Client: The target is a DUF1697 domain-containing protein from Streptococcus. Its sequence: MKRCTFLFRGINVGGHNRVVMEKFCHDLEKLGFKNVSSFINSGIFFFDSLMKEELLLAIEEFLNKSYAFINVFSLFTLEEYQNECKYLPKWWENDLYRKDVLFYTVQLDKDELKRVINSFDLADETLHFRELGVYWGKHDKTSYNQTVYHKNLLKSSFYSYITIRNARTFFKHWSLFEKIRN

The starting design, a 66-residue minibinder: GDEDKFKEELERELKKIAKENGYDEEDIDQDVEFVMGLAKQLGVPLSVESILKNPRLLEPVFHPNS

Predicted starting complex, target first:
Amino acid sequence: MKRCTFLFRGINVGGHNRVVMEKFCHDLEKLGFKNVSSFINSGIFFFDSLMKEELLLAIEEFLNKSYAFINVFSLFTLEEYQNECKYLPKWWENDLYRKDVLFYTVQLDKDELKRVINSFDLADETLHFRELGVYWGKHDKTSYNQTVYHKNLLKSSFYSYITIRNARTFFKHWSLFEKIRN
Amino acid sequence: GDEDKFKEELERELKKIAKENGYDEEDIDQDVEFVMGLAKQLGVPLSVESILKNPRLLEPVFHPNS
């Protein structure tokens, strides 16, 4: 079996497109996934799958039938996540003012994202591309709400095709993903 | 000023959301700055009511379903 994590966009605030985490886990179990769990009310799930190449199609069909508003998501194996973490930049573990990961989704045009982000004229911000996402850091709080990242993120064509997590959530996600093995 | 009052009100609301959803409250001051910046960029009034009517503004800082 392969251990997987599934992430999607959206929030439960405002009353639209609410996902009840326990029900979603139960629905995943009905698909035949094992050791299903979630991490807080965050749209992050873990499961073990015997499926191989058919996994993505099965997830897409499930969402289309039962959760059609979830049309943008990330799906990673533990092996992919372990490789991702092996080569993260050293500053990702440093005490910066803010650190975010912009996880790629299945639906993302990665080449377009890279072209757009490489056009950003960063001063005291740093970006690092990896296989599963882009890692962004701001060293201190000076002009935080006017960063190049801040100014360009929402108007970028790729914005609707990424999922953003802060570094604390990233490390908790990683810790839980590696630990949940039955 | 008025902006300071907005930040205080937004901070209280974001802490409430974080607590209800199991998120850390350690980054709330950063989250307030981020959301305020997005609201200004999109021309959304700086009020908690306006922010809550535009949940896209919260997506970069809270992801209970993403």

Where does it sit?

Consultant: It spans a mixed surface on the target, with basic R9, R98 and R168, polar N41 and N166, and hydrophobic V13, L154 and I164. All structures and outcomes here are computed predictions, not measurements.

Client: How do D27->Y and Q30->D, in binder helix 2, affect recognition of the target?

Consultant: Predicted recognition suffers. D27 hydrogen-bonds to target N166 and pairs with R168, whereas tyrosine turns to Y97 and R98. Binder position 30 trades target R98 for K141, and the pose shifts. Losing the R168 salt bridge may contribute. The start remains the baseline.

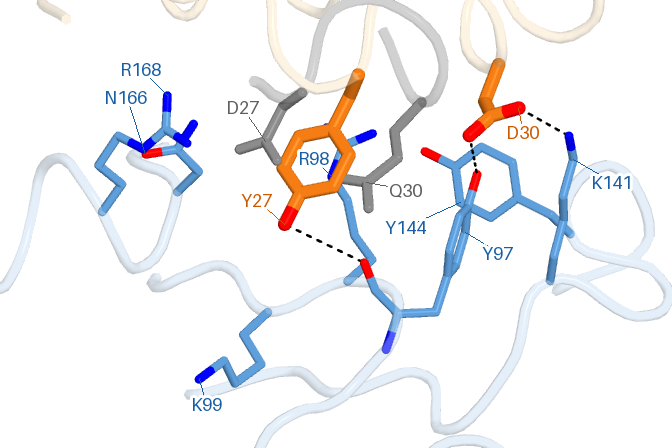
D27->Y and Q30->D, with old side chains gray, new ones orange, and target residues including Y97, R98, K141 and R168 blue. Throughout, dashed lines are the polar contacts of just the one model drawn; the text goes by what most predictions agree on, which may be fewer bonds.

Client: Does binding improve with D31->E, L38->E and L42->Y?

Consultant: No, predicted binding declines. In the baseline, D31 pairs with target R98 and both leucines rest against target L154. The variant cannot be placed reliably, so a penalty for putting charge beside L154 is only a guess.

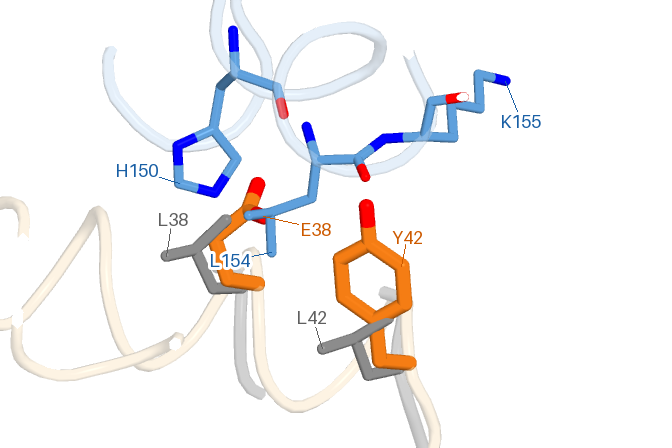
L38->E and L42->Y, laid onto the earlier pose, near target H150, L154 and K155.

Client: Does D24->W with P64->L match, exceed or fall short of the baseline?

Consultant: It exceeds it in predicted binding and becomes the baseline. In the binder's loop, W24 replaces a salt bridge to target R168 with packing against R168, T169 and K172 and a hydrogen bond to T169. In helix 4, position 64 moves from target I11 to I164 and R98 as the pose shifts. Either change could help by burying more surface.

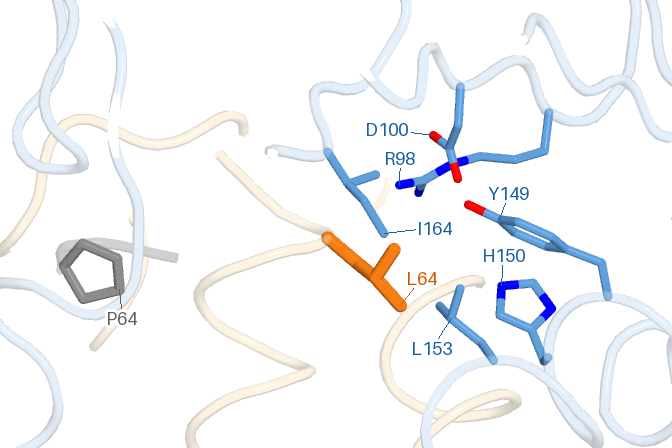
P64->L, with the old binder laid onto the new pose, near target R98, H150 and I164.

Client: What do W24->Y, Q30->V and L64->Q do to recognition?

Consultant: Predicted recognition suffers badly, and no dependable pose emerges. The step removes the tryptophan, the amide that bonds to target Y97 and R98, and the leucine against target I164. Any of these might matter.

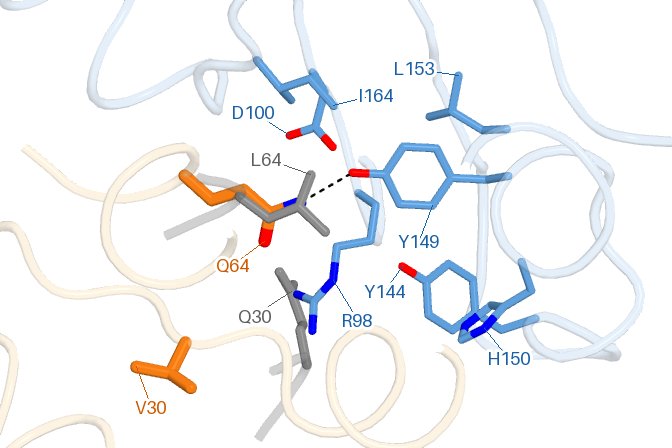
L64->Q and Q30->V near target R98, Y144 and I164.

Client: Is binding better with W24->F and E33->N?

Consultant: No, it is predicted to weaken. F24 still lies against target R168 and K172, but lacks the indole NH and makes no hydrogen bond to T169. N33 gains contacts with target Y97 and Y144, apparently too little to offset that and losses elsewhere.

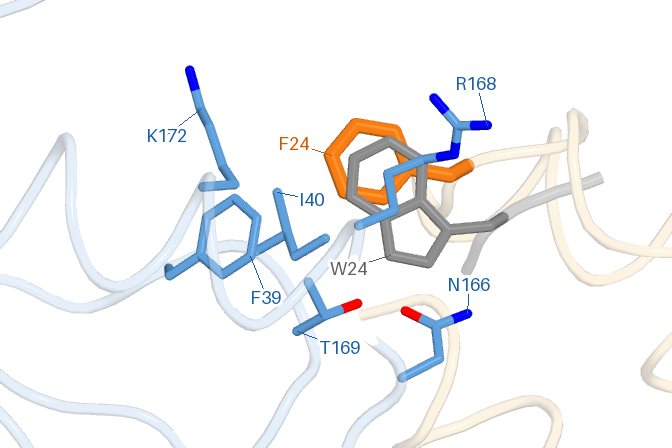
W24->F near target F39, R168, T169 and K172.

Client: Where do N21->D, G37->S and H63->Q stand against the baseline?

Consultant: Above it in predicted binding, so all three carry forward. D21, in helix 1, reaches target N12 and the G14 backbone. Q63 keeps histidine's hydrogen bond to the target's I164 backbone and adds one to R9, while S37 has no stable partner. The new polar contacts plausibly help, though no change is isolated.

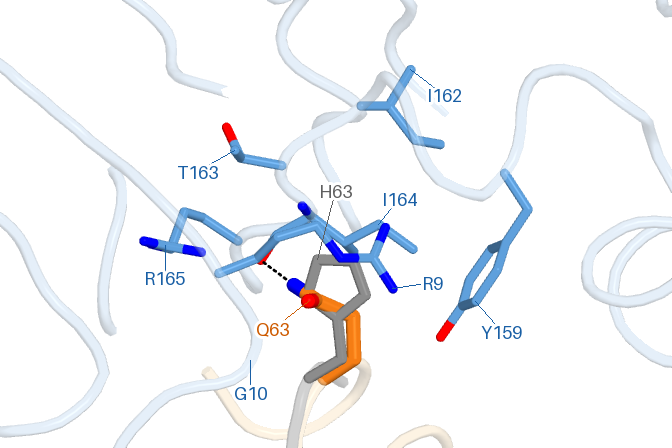
H63->Q near target R9, Y159 and I164.

Client: How does recognition respond to R12->K and R56->Y?

Consultant: It looks essentially the same in the prediction, and the baseline stays. Neither position holds a lasting contact with the target, before or after.

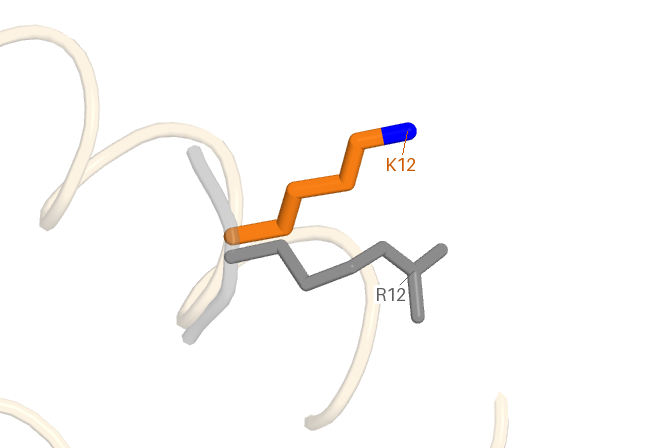
R12->K, with no target residue close enough to draw.

Client: Do F6->L, F34->V and P60->A improve binding?

Consultant: Yes, predicted binding improves, making this the baseline. V34, in helix 2, keeps target H150 and exchanges L154 for Y144. A60 touches target L154 as proline does, and L6 makes no regular contact. Binder D27, Q30 and S37 gain hydrogen bonds, so smaller side chains may let helix 2 settle better.

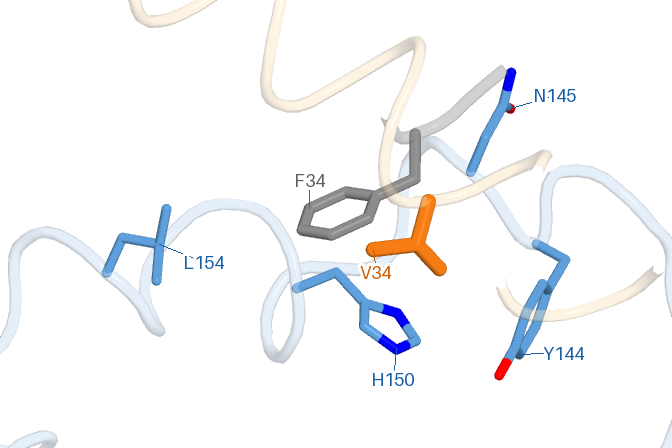
F34->V near target Y144, H150 and L154.

Client: Does Y23->L with D27->E equal, beat or trail that baseline?

Consultant: It trails in predicted binding. Y23 bonds to the target's I11 backbone and lies against V13 and S42, while leucine only grazes I40 and S42. E27 keeps the salt bridge to target R168 but loses N166, suggesting that reach matters alongside charge.

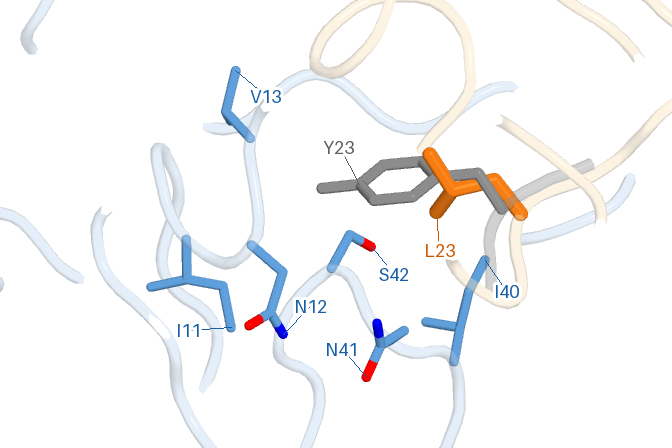
Y23->L near target I11, V13 and S42.

Client: What is the effect of A60->Y, Q63->E and L64->D?

Consultant: Predicted recognition drops sharply. Y60 adds contact with target H150, but binder positions 63 and 64 both let go of target I164. D64 pairs with target R98 yet sits close to its acidic D100. Repulsion and lost hydrophobic contact probably outweigh the gains.

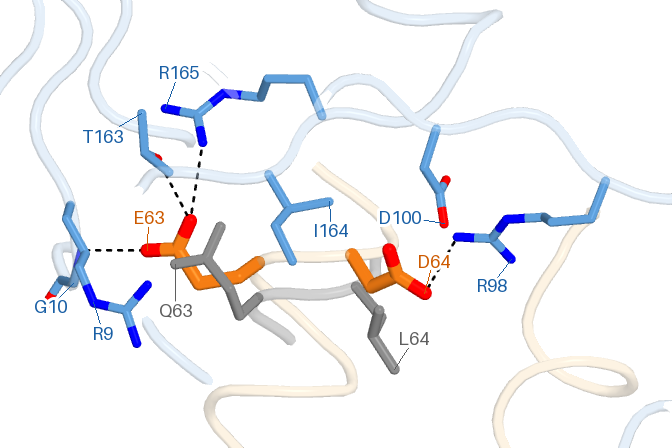
Q63->E and L64->D near target R9, R98, D100 and I164.

Client: Is there a gain from W24->P, D27->F and V34->M?

Consultant: No, predicted binding declines steeply. Proline gives up tryptophan's contacts with target I40, R168, T169 and K172. F27 leans on target Y97 and R98 instead of bonding to N166 and R168. M34 still meets target H150, so the other two changes seem likelier causes.

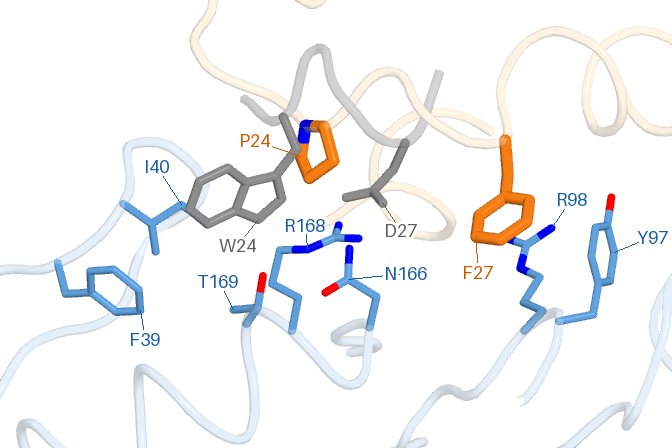
W24->P and D27->F near target Y97, R98, N166 and R168.

Client: How do W24->D, E59->D and L64->F compare with the baseline?

Consultant: They fall far short in predicted binding. D24 offers only a salt bridge to target R168 in place of broad packing. D59 keeps its polar links to target R9 and Y159 but no longer rests on the ring, and F64 leaves target I164 for L153. Lost packing is a plausible cause.

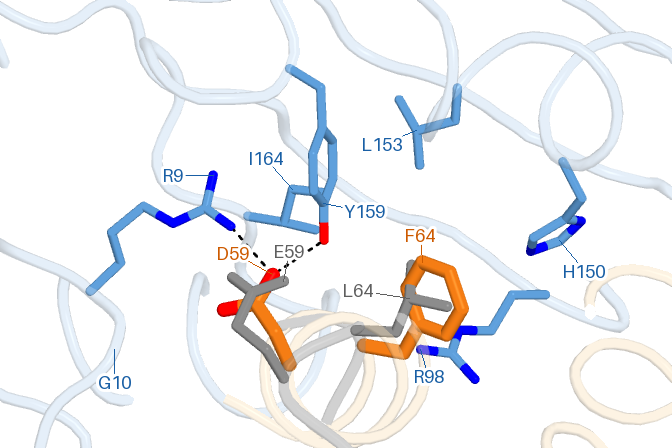
L64->F and E59->D near target R9, L153, Y159 and I164.

Client: What happens to recognition with Q30->A, L58->I and Q63->L?

Consultant: It is predicted to suffer greatly. A30 loses the hydrogen bonds to target Y97 and R98, and I58 draws away from target V13. L63 keeps glutamine's neighbours but not its bond to the target's I164 backbone. Packing alone seems a poor substitute for these amides.

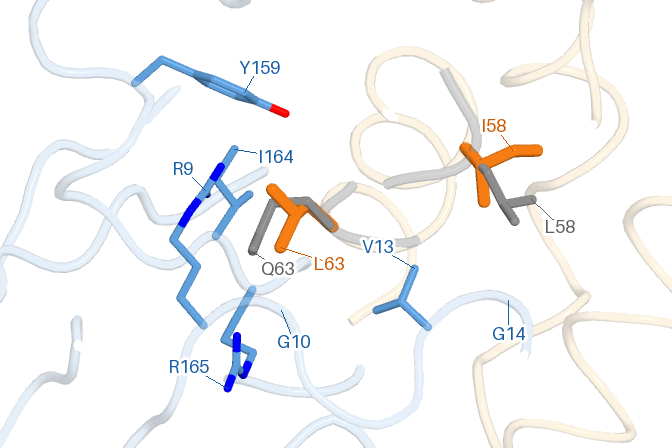
Q63->L and L58->I near target R9, V13, Y159 and I164.

Client: Do E33->H and Q63->F strengthen binding?

Consultant: No, modelled binding is much weaker. H33 rests on target N145, and F63 touches more residues than glutamine, but the bond to the target's I164 backbone disappears again. Binder E59 and L64 also lose contacts, perhaps displaced by the ring.

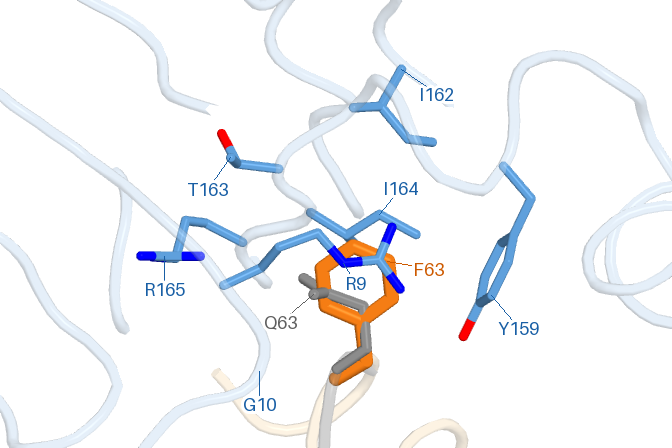
Q63->F near target R9, Y159, I162 and I164.

Client: Do W24->A, V34->M and L64->F match, exceed or fall short of the baseline?

Consultant: They fall well short in predicted binding. A24 has no consistent contact, and M34 keeps target H150 but loses Y144. F64 spreads across target Y149, H150, L153 and I164, which apparently cannot make up for the missing tryptophan and other losses.

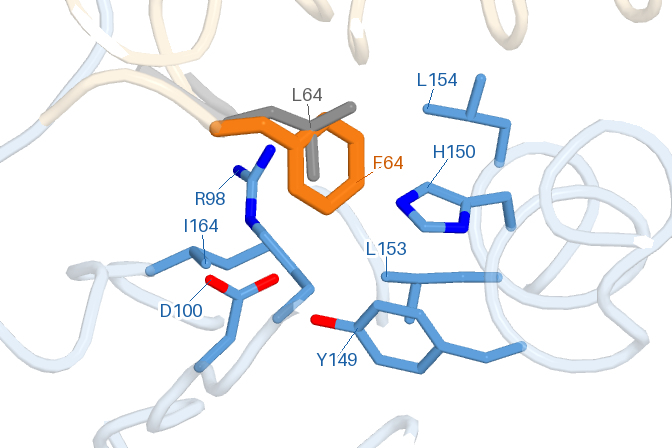
L64->F near target Y149, H150, L153 and I164.

Client: How do the loop changes Y23->K and S66->Y affect recognition?

Consultant: Predicted recognition is far poorer. K23 bonds to the target backbone at N12 and N41 but abandons V13. Y66 takes over Y23's contacts with target I11 and S42, while binder Q63 loses its bond to target I164. That rearrangement may unsettle helix 4.

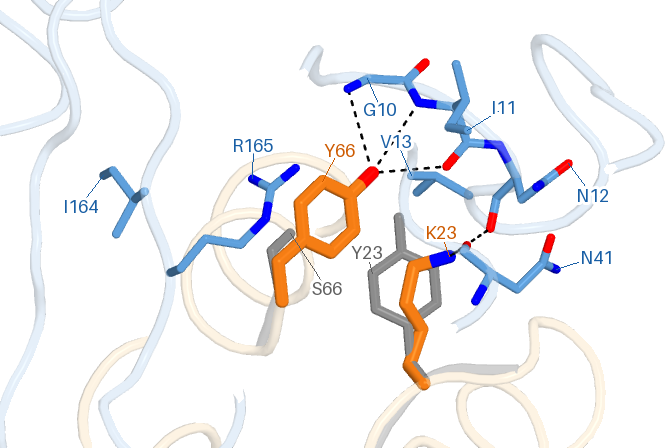
S66->Y and Y23->K near target I11, V13, N41 and R165.

Client: Does binding improve with D21->E, D27->R and L38->I?

Consultant: No, expected binding falls heavily. E21 retains a salt bridge to target R18 but loses N12, V13 and G14, while I38 stays on target L154. R27 forfeits target N166 and R168 and brings positive charge beside R98, probably a poor match for this basic patch.

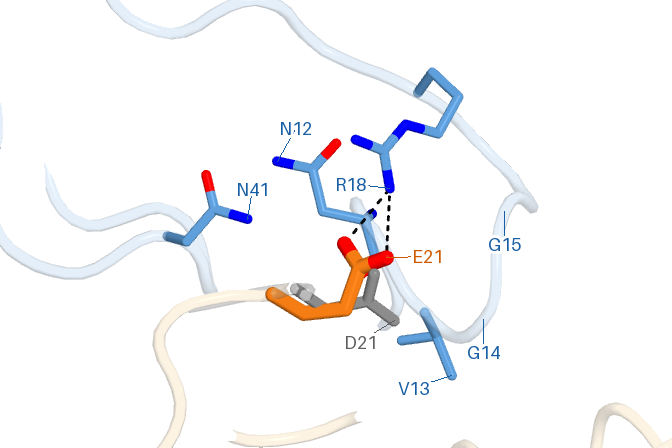
D21->E near target N12, G14, R18 and N41.

Client: Which design comes out best overall?

Consultant: The one from step eight, with a confident modelled interface and predicted binding far better than the start. It carries F6->L, N21->D, D24->W, F34->V, G37->S, P60->A, H63->Q and P64->L.

Its sequence: GDEDKLKEELERELKKIAKEDGYWEEDIDQDVEVVMSLAKQLGVPLSVESILKNPRLLEAVFQLNS

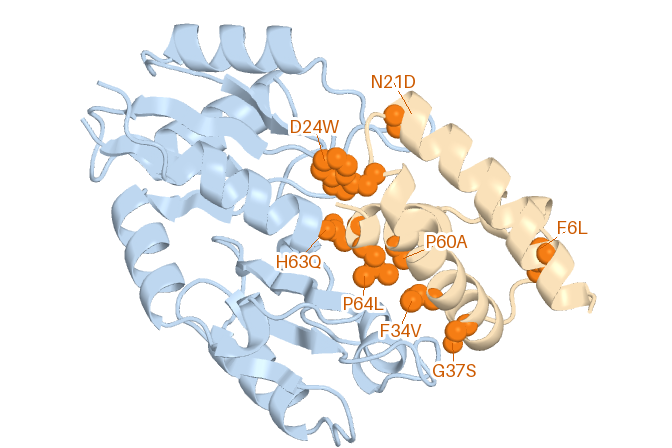
The final complex, with the target pale blue, the binder pale orange and side chains that differ from the start as orange spheres.

Client: What does this target want from a binder?

Consultant: The predictions favor tryptophan at binder position 24, against target R168 and K172, and tyrosine at 23, against target V13. They favor short acids at 21 and 27, facing target R18 and R168. Glutamines at 30 and 63 suit the target backbone at Y97 and I164, and leucine at 64 suits target H150 and I164. Compact side chains fit at 34 and 60.

They disfavor replacing W24, putting aromatic or positive residues at 27, trading either glutamine for a hydrophobic residue, and placing an acid beside target D100. Because every step combines changes, each preference remains an inference.